The target was a DUF1492 domain-containing protein from Peptoniphilus. Its site was a helical surface where leucines and isoleucines lay among charged and polar side chains.

Target sequence: MTKKEFREIIYLDHLINSKLRLLDNLKSSRLQVKGMQLKSDVVQVSKQGNKQEDLIIRILDLEKEITKDIDKLIREKKKAKTIIDKLDGPYKVIMSMRYLECMKWEEIAYRLDYSIQAVYKIHGQALKRVE

Starting binder, an 84-residue minibinder: SLEELLRRAREYLEEIGRRWIAAGGDPEAFARAAEAALTAKSEDELQRELSAIFRGEPPSSMLQRAVVVFGLAVLLVREEERRQ

The predicted pose of the binder on its target:
């Protein structure tokens, strides 16, 4: 795997999390619209029913996108794990924390009691070993 | 259309259910969850039934989401049928 392919894992993880937040927002919007209909004694027009359908369609479509992205992430992590498992010592640990756990650099440094600069250096050395 | 939405949501639930069962999920629990989605009168009732089926330990978030979106589609279809 190349440096670019390892970075794709991090990008894909961020994308999935962003889509999960969007999904939560869509579900909240749907409940707000439904709650307004239930509290009103006014008969809602069919336009409001179409709005609920549109929101549920958007939710379903986003669910499917997230599932596809998760499937891709799992595949990329399996490839990465095969390569990382061949590494030893701090190279294996940092690469696992970064690309299998998708951990932020600051958290890696904190957990290993390393400076952030040491983490970057070891990561750079690890990438050369897997190219 | 509502009919197409219901079909799409059902197909998604069936796909996720197959994957969940293949990963070790209990087929009977899946069947009960799908039946709950078809019969629940509200989203709150569906969530309570799902909690009971899985004894407060929800299945994977993917399965739970698929069951809930299918249940939402069923509830919307019923609301439309009541208006007609």
């Amino acid at each position: 795997m190349t440096k670019k392919e390892f970075r794709e894992i991090i990008y894909l993880d961020h994308l999935i999390n962003s889509k999960l937040r969007l999904l939560d927002n869509l579900k909240s919007s749907r409940l707000q619209v439904k709650g307004m209909q239930l509290k009103s004694d006014v008969v809602q027009v069919s336009k409001q029913g179409n709005k609920q359908e549109d929101l549920i369609i958007r939710i379903l479509d986003l669910e499917k996108e997230i599932t596809k992205d998760i499937d891709k992430l799992i595949r990329e992590k399996k490839k990465a794990k095969t390569i990382i498992d061949k590494l030893d010592g701090p190279y294996k640990v940092i690469m696992s924390m970064r690309y299998l756990e998708c951990m932020k650099w600051e958290e890696i440094a904190y957990r290993l009691d390393y400076s952030i600069q040491a983490v970057y250096k070891i990561h750079g050395q690890a990438l050369k070993r897997v190219e | 259309s509502l009919e197409e939405l219901l079909r799409r949501a059902r197909e998604y639930l069936e796909e996720i259910g197959r994957r969940w069962i293949a990963a070790g999920g209990d087929p009977e629990a899946f069947a009960r969850a799908a039946e709950a989605a078809l019969t629940a009168k509200s989203e709150d009732e569906l969530q309570r039934e799902l909690s009971a089926i899985f004894r407060g330990e929800p299945p994977s978030s993917m399965l739970q989401r698929a069951v809930v979106v299918f249940g939402l589609a069923v509830l919307l279809v019923r609301e439309e049928e009541r208006r007609q």

The binder faced the site mainly with its first and fourth helices. All structures here, and all judgments of whether binding rose, fell or held, came from computation rather than measurement. Each mutant was built on the current lead, initially the starting design, and compared with it.

The first mutant changed isoleucine 16 to leucine in the binder's first helix, where the isoleucine only grazed target Thr67. Its affinity was estimated to be close to that of the current lead, and the change was not kept. Leucine grazed the same threonine, so side-chain branching probably mattered little here.

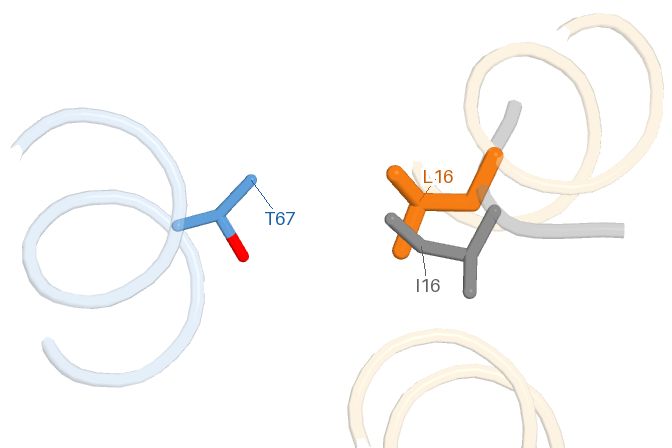
Isoleucine 16 to leucine, with the old side chain gray, the new one orange and target Thr67 blue. These views use one predicted model apiece and draw its polar contacts as dashes; only those that persist from model to model count as bonds in the text.

The next mutant changed leucine 5 to phenylalanine, tyrosine 12 to leucine and arginine 83 to methionine. Leu5 had rested on target Ile56 and Ile57, and Arg83 had brushed target Val45. Tyr12 had covered target Leu60, Glu63 and Lys64 while hydrogen bonding to Thr67. With these changes, we saw far looser predicted binding. No reliable bound arrangement emerged, and the loss could not be assigned to one change.

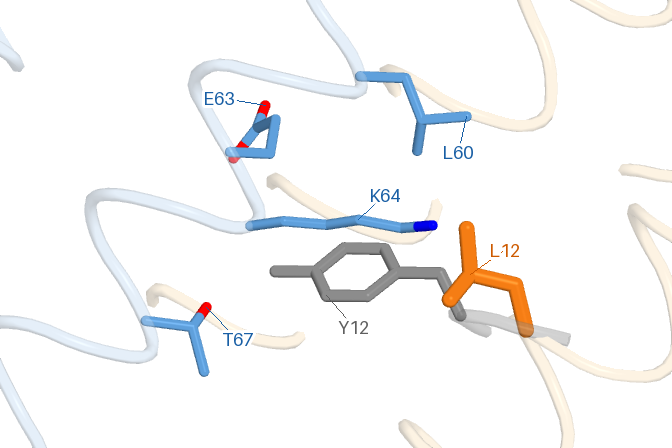
Tyrosine 12 to leucine, overlaid on the earlier pose beside target Leu60, Glu63, Lys64 and Thr67.

In the fourth helix, leucine 76 to methionine replaced a residue lying against target Gln52, Glu53 and Ile56. Predicted binding went down. The mutant's placement was uncertain, but a flexible methionine may have fitted this spot less snugly than branched leucine.

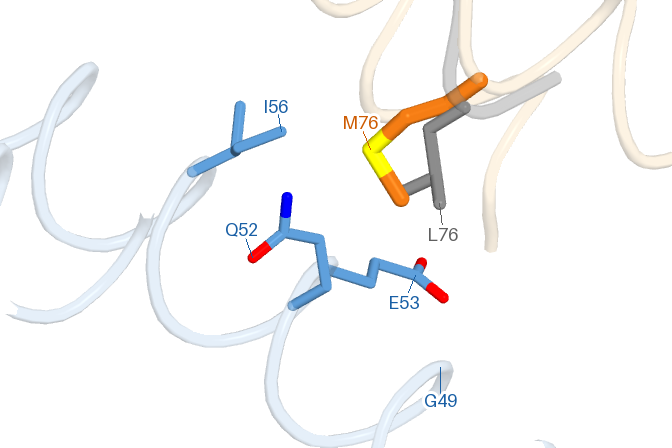
Leucine 76 to methionine, with target Gly49, Gln52, Glu53 and Ile56.

Tyrosine 12 to leucine was then combined with methionine 62 to glutamate and valine 69 to isoleucine. Tyr12 and Val69 had both touched target Leu60, while Met62 had lain on target Thr67 and Ile70. Affinity was estimated to be far below that of the current lead, with no dependable pose. Loss of the aromatic ring and a new charge near target Ile70 were both plausible causes.

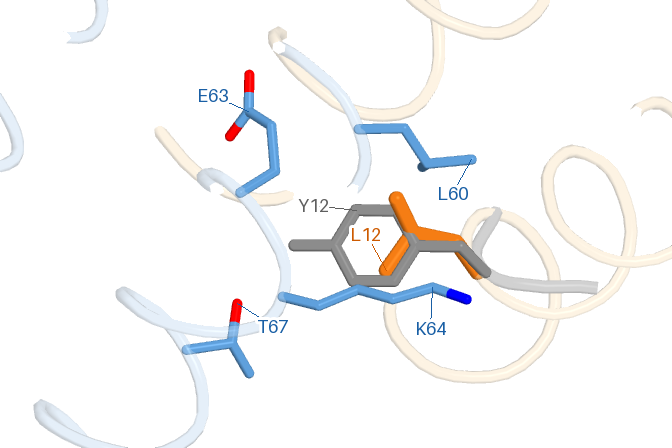
Tyrosine 12 to leucine in this mutant, placed on the earlier pose with target Leu60, Glu63, Lys64 and Thr67.

Another mutant changed arginine 8 to lysine, alanine 9 to isoleucine and glutamate 43 to asparagine. Arg8 had leaned on target Leu60 and formed a salt bridge with Asp61, close to the like charge of Lys64. Ala9 had just reached target Leu60, and Glu43, in the third helix, had paired with target Arg30. The changes gave much looser computed binding and no trustworthy complex. Disrupted charge pairs or crowding by the isoleucine could have been responsible.

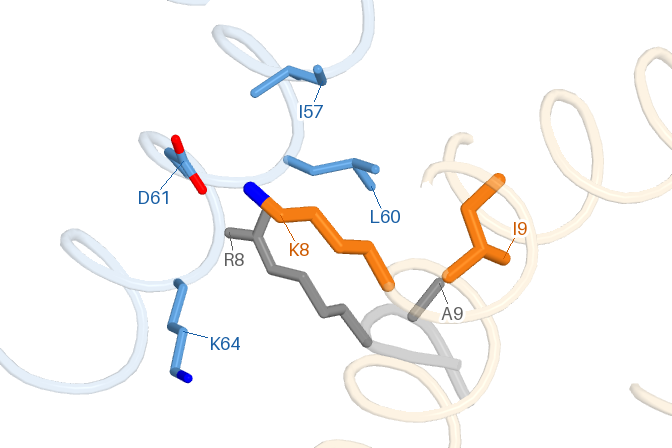
Arginine 8 to lysine and alanine 9 to isoleucine, with target Ile57, Leu60, Asp61 and Lys64.

Valine 69 to glutamate altered a fourth-helix contact with target Leu60. Predicted binding fell sharply. The new contacts could not be established, but the change probably forced a charge against a nonpolar patch and near the negative target Glu63.

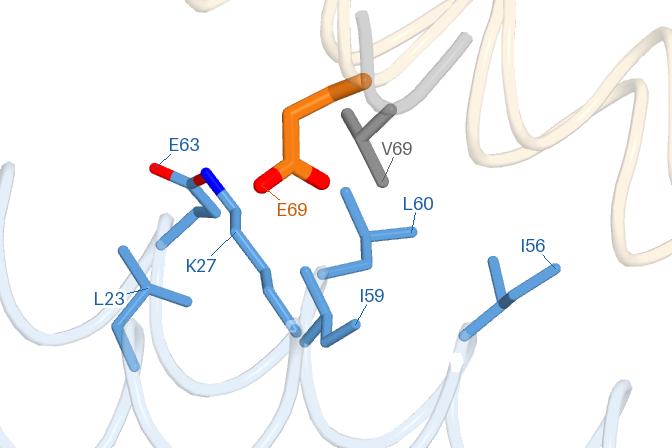
Valine 69 to glutamate, overlaid on the earlier pose among target Leu23, Lys27, Ile56, Ile59, Leu60 and Glu63.

Tyrosine 12 to leucine was next made alone, replacing the side chain that spanned target Leu60, Glu63, Lys64 and Thr67. Estimated affinity was far lower than that of the current lead, and the pose was unresolved. Leucine lacked both the broad ring and the hydroxyl, a likely explanation. This change alone could have accounted for the losses in both earlier mutants carrying it.

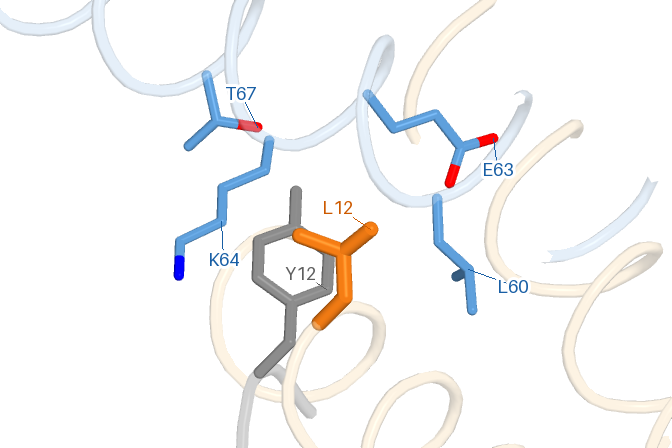
Tyrosine 12 to leucine, with target Leu60, Glu63, Lys64 and Thr67.

Serine 1 to asparagine came with leucine 5 to phenylalanine and valine 69 to glutamine. Ser1 had shared a backbone hydrogen bond with target Glu53, while Leu5 and Val69 had together covered target Ile56, Ile57 and Leu60. We saw much looser modelled binding, without a reliable placement. The larger side chains at positions 5 and 69 may have fitted that nonpolar strip poorly, though neither was tested alone.

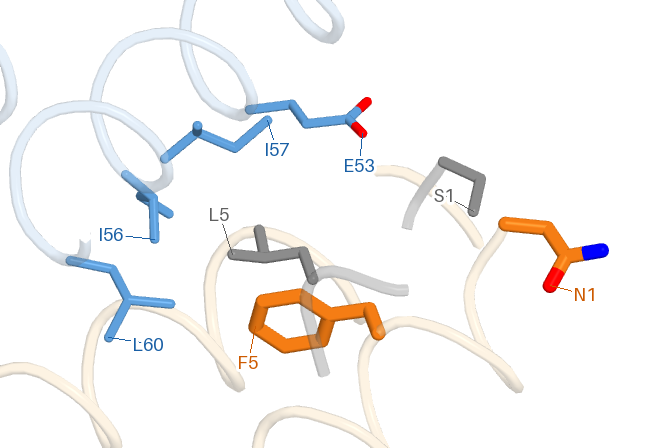
Leucine 5 to phenylalanine and serine 1 to asparagine, set on the earlier pose with target Glu53, Ile56, Ile57 and Leu60.

The following mutant changed alanine 29 to valine, methionine 62 to glutamate and leucine 76 to aspartate. Ala29 had made no lasting target contact, Met62 had touched target Thr67 and Ile70, and Leu76 had touched target Gln52, Glu53 and Ile56. Predicted binding dropped steeply, leaving no clear pose. Both new carboxylates replaced nonpolar contacts, and the cost of stripping water from them was a likely contributor.

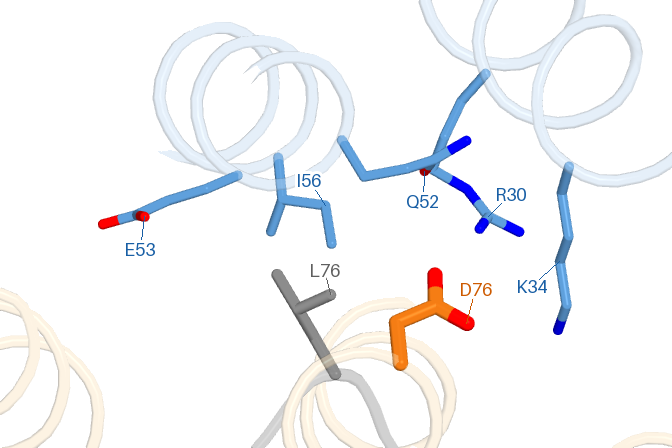
Leucine 76 to aspartate, overlaid on the earlier pose with target Arg30, Lys34, Gln52, Glu53 and Ile56.

Leucine 5 to histidine changed only the residue over target Ile56 and Ile57. This mutant's affinity was estimated to be far below that of the current lead. Its contacts were uncertain, but a flat, polar ring was presumably a poor partner for these isoleucines.

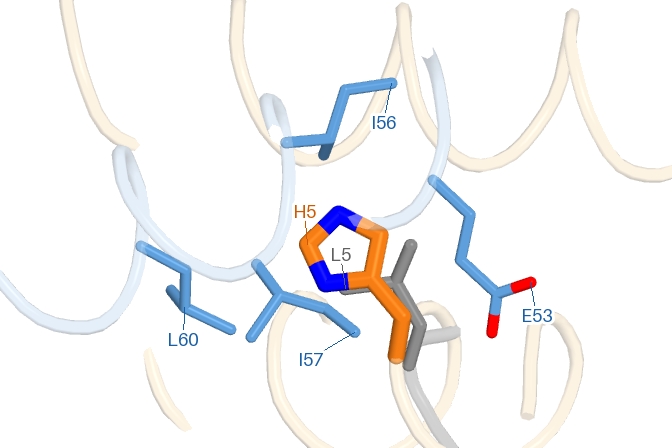
Leucine 5 to histidine, placed on the earlier pose beside target Glu53, Ile56, Ile57 and Leu60.

Next came leucine 2 to proline, arginine 65 to histidine and leucine 72 to arginine. Leu2 had met target Glu53 through packing and a backbone hydrogen bond, Arg65 had paired with target Glu63, and Leu72 had rested on target Arg30. Together the changes gave far looser predicted binding and no settled complex. Proline's missing amide hydrogen, histidine's shorter reach and repulsion between arginines were all possible causes.

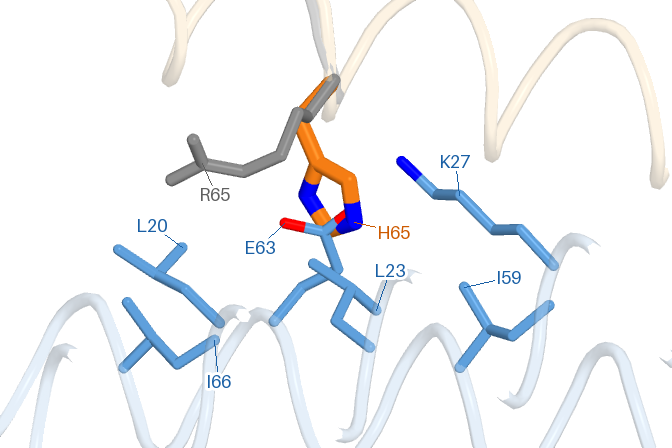
Arginine 65 to histidine, set on the earlier pose among target Leu20, Leu23, Lys27, Ile59, Glu63 and Ile66.

Arginine 65 to asparagine and leucine 72 to isoleucine altered the same contacts with target Glu63 and Arg30, alongside glutamate 79 to phenylalanine at a position with no regular partner. Computed binding went down. Asn65 still touched target Glu63 but without the salt bridge, Ile72 lay on target Ile56, and Phe79 reached target Val45. Elsewhere Glu43 gained a salt bridge to target Lys34, while Ser1, Met62 and Leu76 lost their respective contacts with target Glu53, Ile70 and Gln52. The gains apparently did not repay the losses.

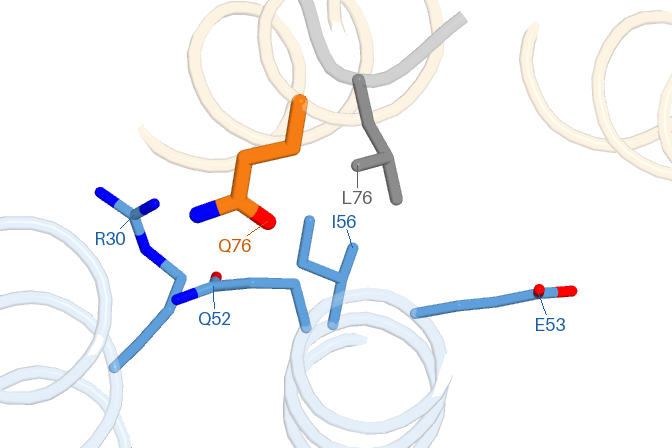
Leucine 76 to glutamine, from the separate mutant described next, overlaid on the earlier pose with target Arg30, Gln52, Glu53 and Ile56.

Just before that mutant, another had changed arginine 8 to leucine, glutamate 43 to aspartate and leucine 76 to glutamine. Arg8 and Glu43 had bridged to target Asp61 and Arg30, and Leu76 had covered target Ile56. Its estimated affinity was far lower, with no dependable pose, perhaps because charge pairing and nonpolar packing suffered together.

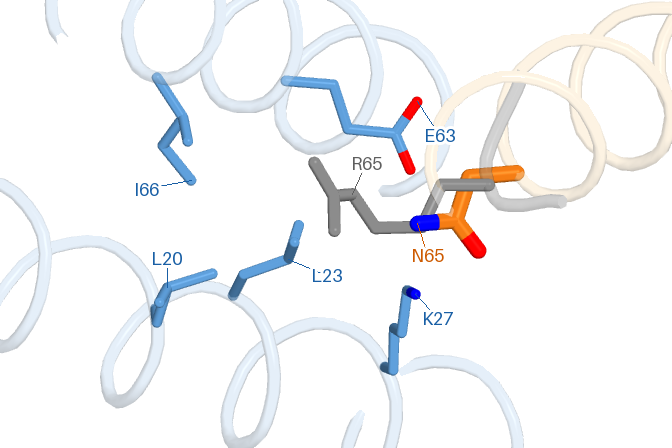
Arginine 65 to asparagine, with target Leu20, Leu23, Lys27, Glu63 and Ile66.

Methionine 62 to glutamate was then made alone, at the contact with target Thr67 and Ile70. We saw far looser predicted binding. No reliable structure showed why, but a carboxylate probably suited neither target Ile70 nor the nearby Asp71. This change was therefore a sufficient explanation for the earlier losses in mutants that included it.

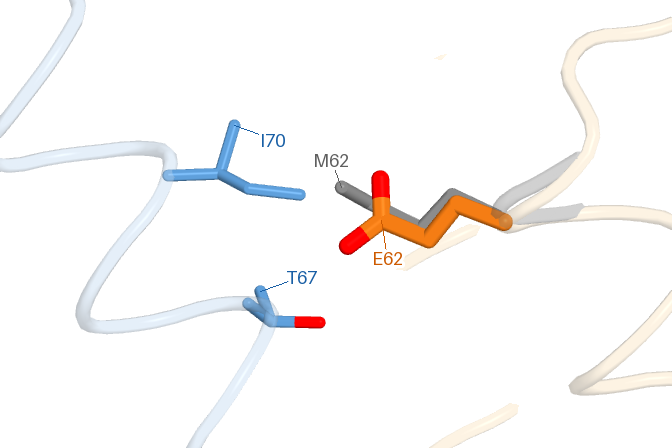
Methionine 62 to glutamate, placed on the earlier pose with target Thr67 and Ile70.

Valine 69 to threonine exchanged a methyl for a hydroxyl in the residue touching target Leu60. Predicted binding went up, and this mutant replaced the starting design as the current lead. Thr69 kept that packing and added a hydrogen bond to target Glu63. Binder Arg65 let go of Glu63, Met62 traded target Thr67 for Glu63 and Ile66, and Glu43 gained a salt bridge to target Lys27. Threonine likely helped by supplying a hydrogen bond within valine's compact shape, which the longer glutamate and glutamine could not do.

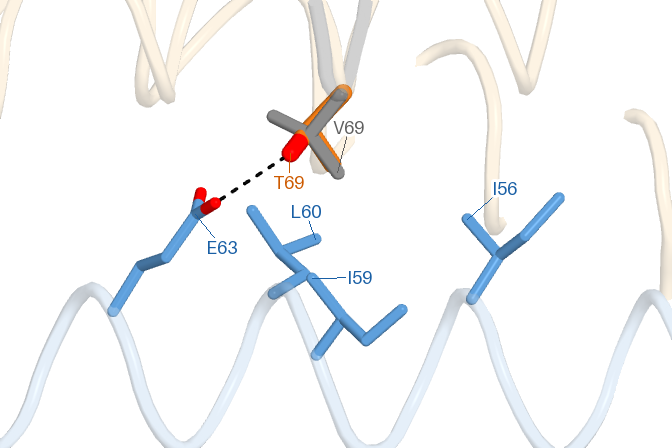
Valine 69 to threonine, with target Ile56, Ile59, Leu60 and Glu63.

With Thr69 in place, leucine 76 to methionine was tried again at the contact with target Gln52, Glu53 and Ile56. Affinity was estimated to be lower than that of the current lead. Methionine touched the same residues, so the contacts did not explain the loss.

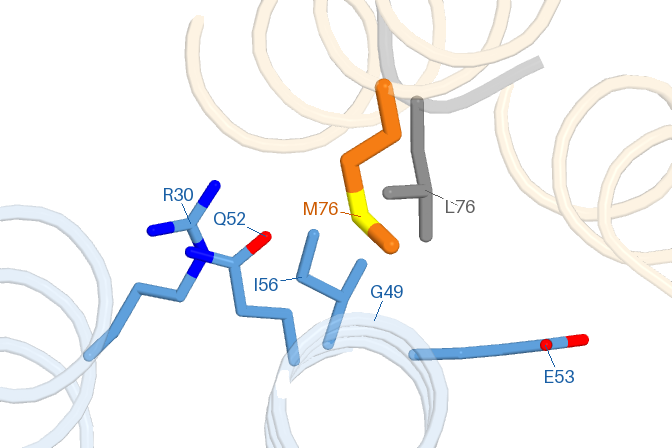
Leucine 76 to methionine, with target Arg30, Gly49, Gln52, Glu53 and Ile56.

Another mutant changed isoleucine 16 to leucine, arginine 19 to leucine and glutamate 43 to tryptophan. Ile16 had skimmed target Thr67, Arg19 had paired with target Asp71, and Glu43 with target Lys27 and Arg30. The result was much looser modelled binding and an uncertain pose. Since the change at position 16 had been neutral earlier, the lost salt bridges or tryptophan's bulk were likelier causes.

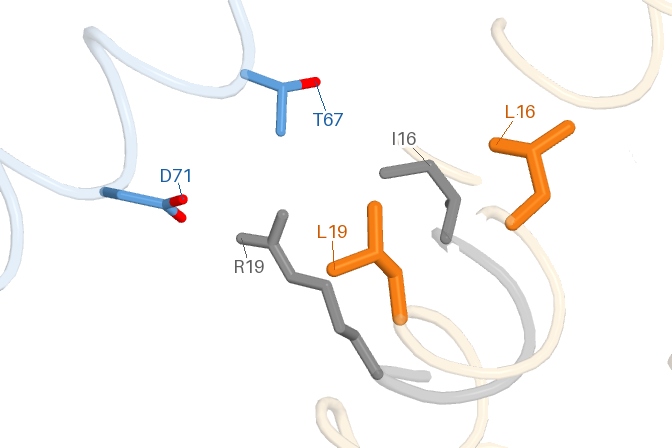
Arginine 19 to leucine and isoleucine 16 to leucine, set on the earlier pose with target Thr67 and Asp71.

Arginine 65 to lysine came with alanine 66 to leucine and leucine 72 to valine. In the current lead, Arg65 lay on target Leu23 and paired with Asp24, Ala66 just reached target Glu63, and Leu72 rested on target Arg30 and Ile56. Predicted binding fell steeply, with no convincing placement. Added bulk at position 66 or reduced reach at the other two may have spoiled the fourth helix's fit.

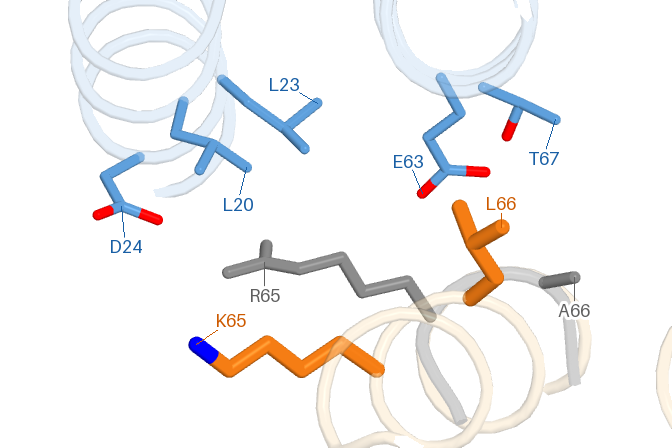
Alanine 66 to leucine and arginine 65 to lysine, overlaid on the earlier pose with target Leu20, Leu23, Asp24, Glu63 and Thr67.

Methionine 62 to histidine came with leucine 75 to phenylalanine and leucine 76 to methionine. Met62 had touched target Glu63 and Ile66, Leu75 had lacked a consistent partner, and Leu76 had touched target Gln52, Glu53 and Ile56. Affinity was estimated to be higher than that of the current lead, and all three changes were kept.

The binder shifted on the target. His62 lay on target Thr67 and Ile70 and hydrogen bonded to Asp71, Met76 met target Arg30, Ile56 and Ile59, and Phe75 found no lasting contact. Ala9 settled on target Leu60, and Arg65 reached target Leu20 and regained its bridge to Glu63. Leu2 lost its hydrogen bond to target Glu53, while Arg8 left target Leu60 and the like charge of Lys64. The histidine's hydrogen bond may have helped, and the shift may have accommodated a methionine that had been unfavorable alone, but no single change could be credited.

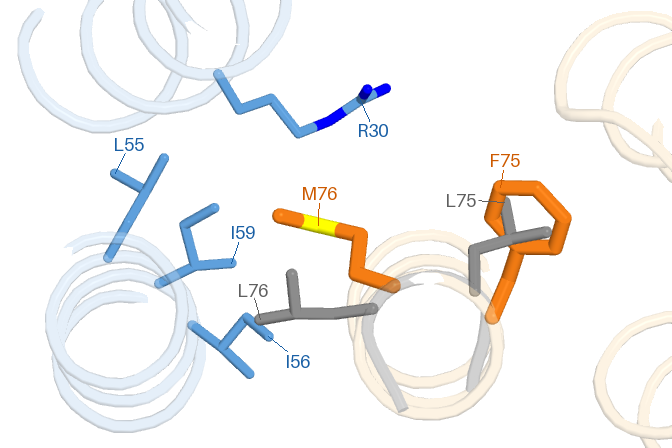
Leucine 76 to methionine and leucine 75 to phenylalanine, with the old binder laid onto the new pose beside target Arg30, Leu55, Ile56 and Ile59.

This mutant was the best design overall, with a confidently modelled interface and predicted binding far better than at the start. It carried valine 69 to threonine, methionine 62 to histidine, leucine 75 to phenylalanine and leucine 76 to methionine.

Final binder: SLEELLRRAREYLEEIGRRWIAAGGDPEAFARAAEAALTAKSEDELQRELSAIFRGEPPSSHLQRAVVTFGLAVFMVREEERRQ

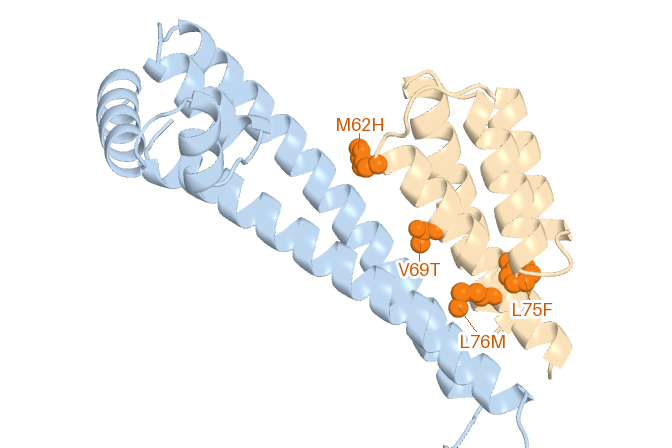
The final complex, with the target pale blue, the binder pale orange and side chains that differ from the start as orange spheres.

The predictions favored a binder that covered the target's nonpolar strip of Ile56, Ile57 and Leu60. In the binder's first helix, that meant an aliphatic Leu5 and an aromatic Tyr12. In the fourth, Phe70, Ala73 and Val77 completed the cover alongside a nonpolar residue at 76, where leucine was preferred in the earlier pose and methionine succeeded only with its companion changes. The favored polar groups had specific partners: compact Thr69 with target Lys27 and Glu63, His62 and Arg19 with target Asp71, Glu43 with target Arg30, and Arg65 with target Glu63.

The predictions most clearly disfavored glutamate at binder position 62 or 69, histidine at 5 and leucine at 12. They also argued against enlarging Ala9 or Ala66, replacing Leu72, making position 76 polar or disturbing the salt bridges, although that evidence came only from combined changes.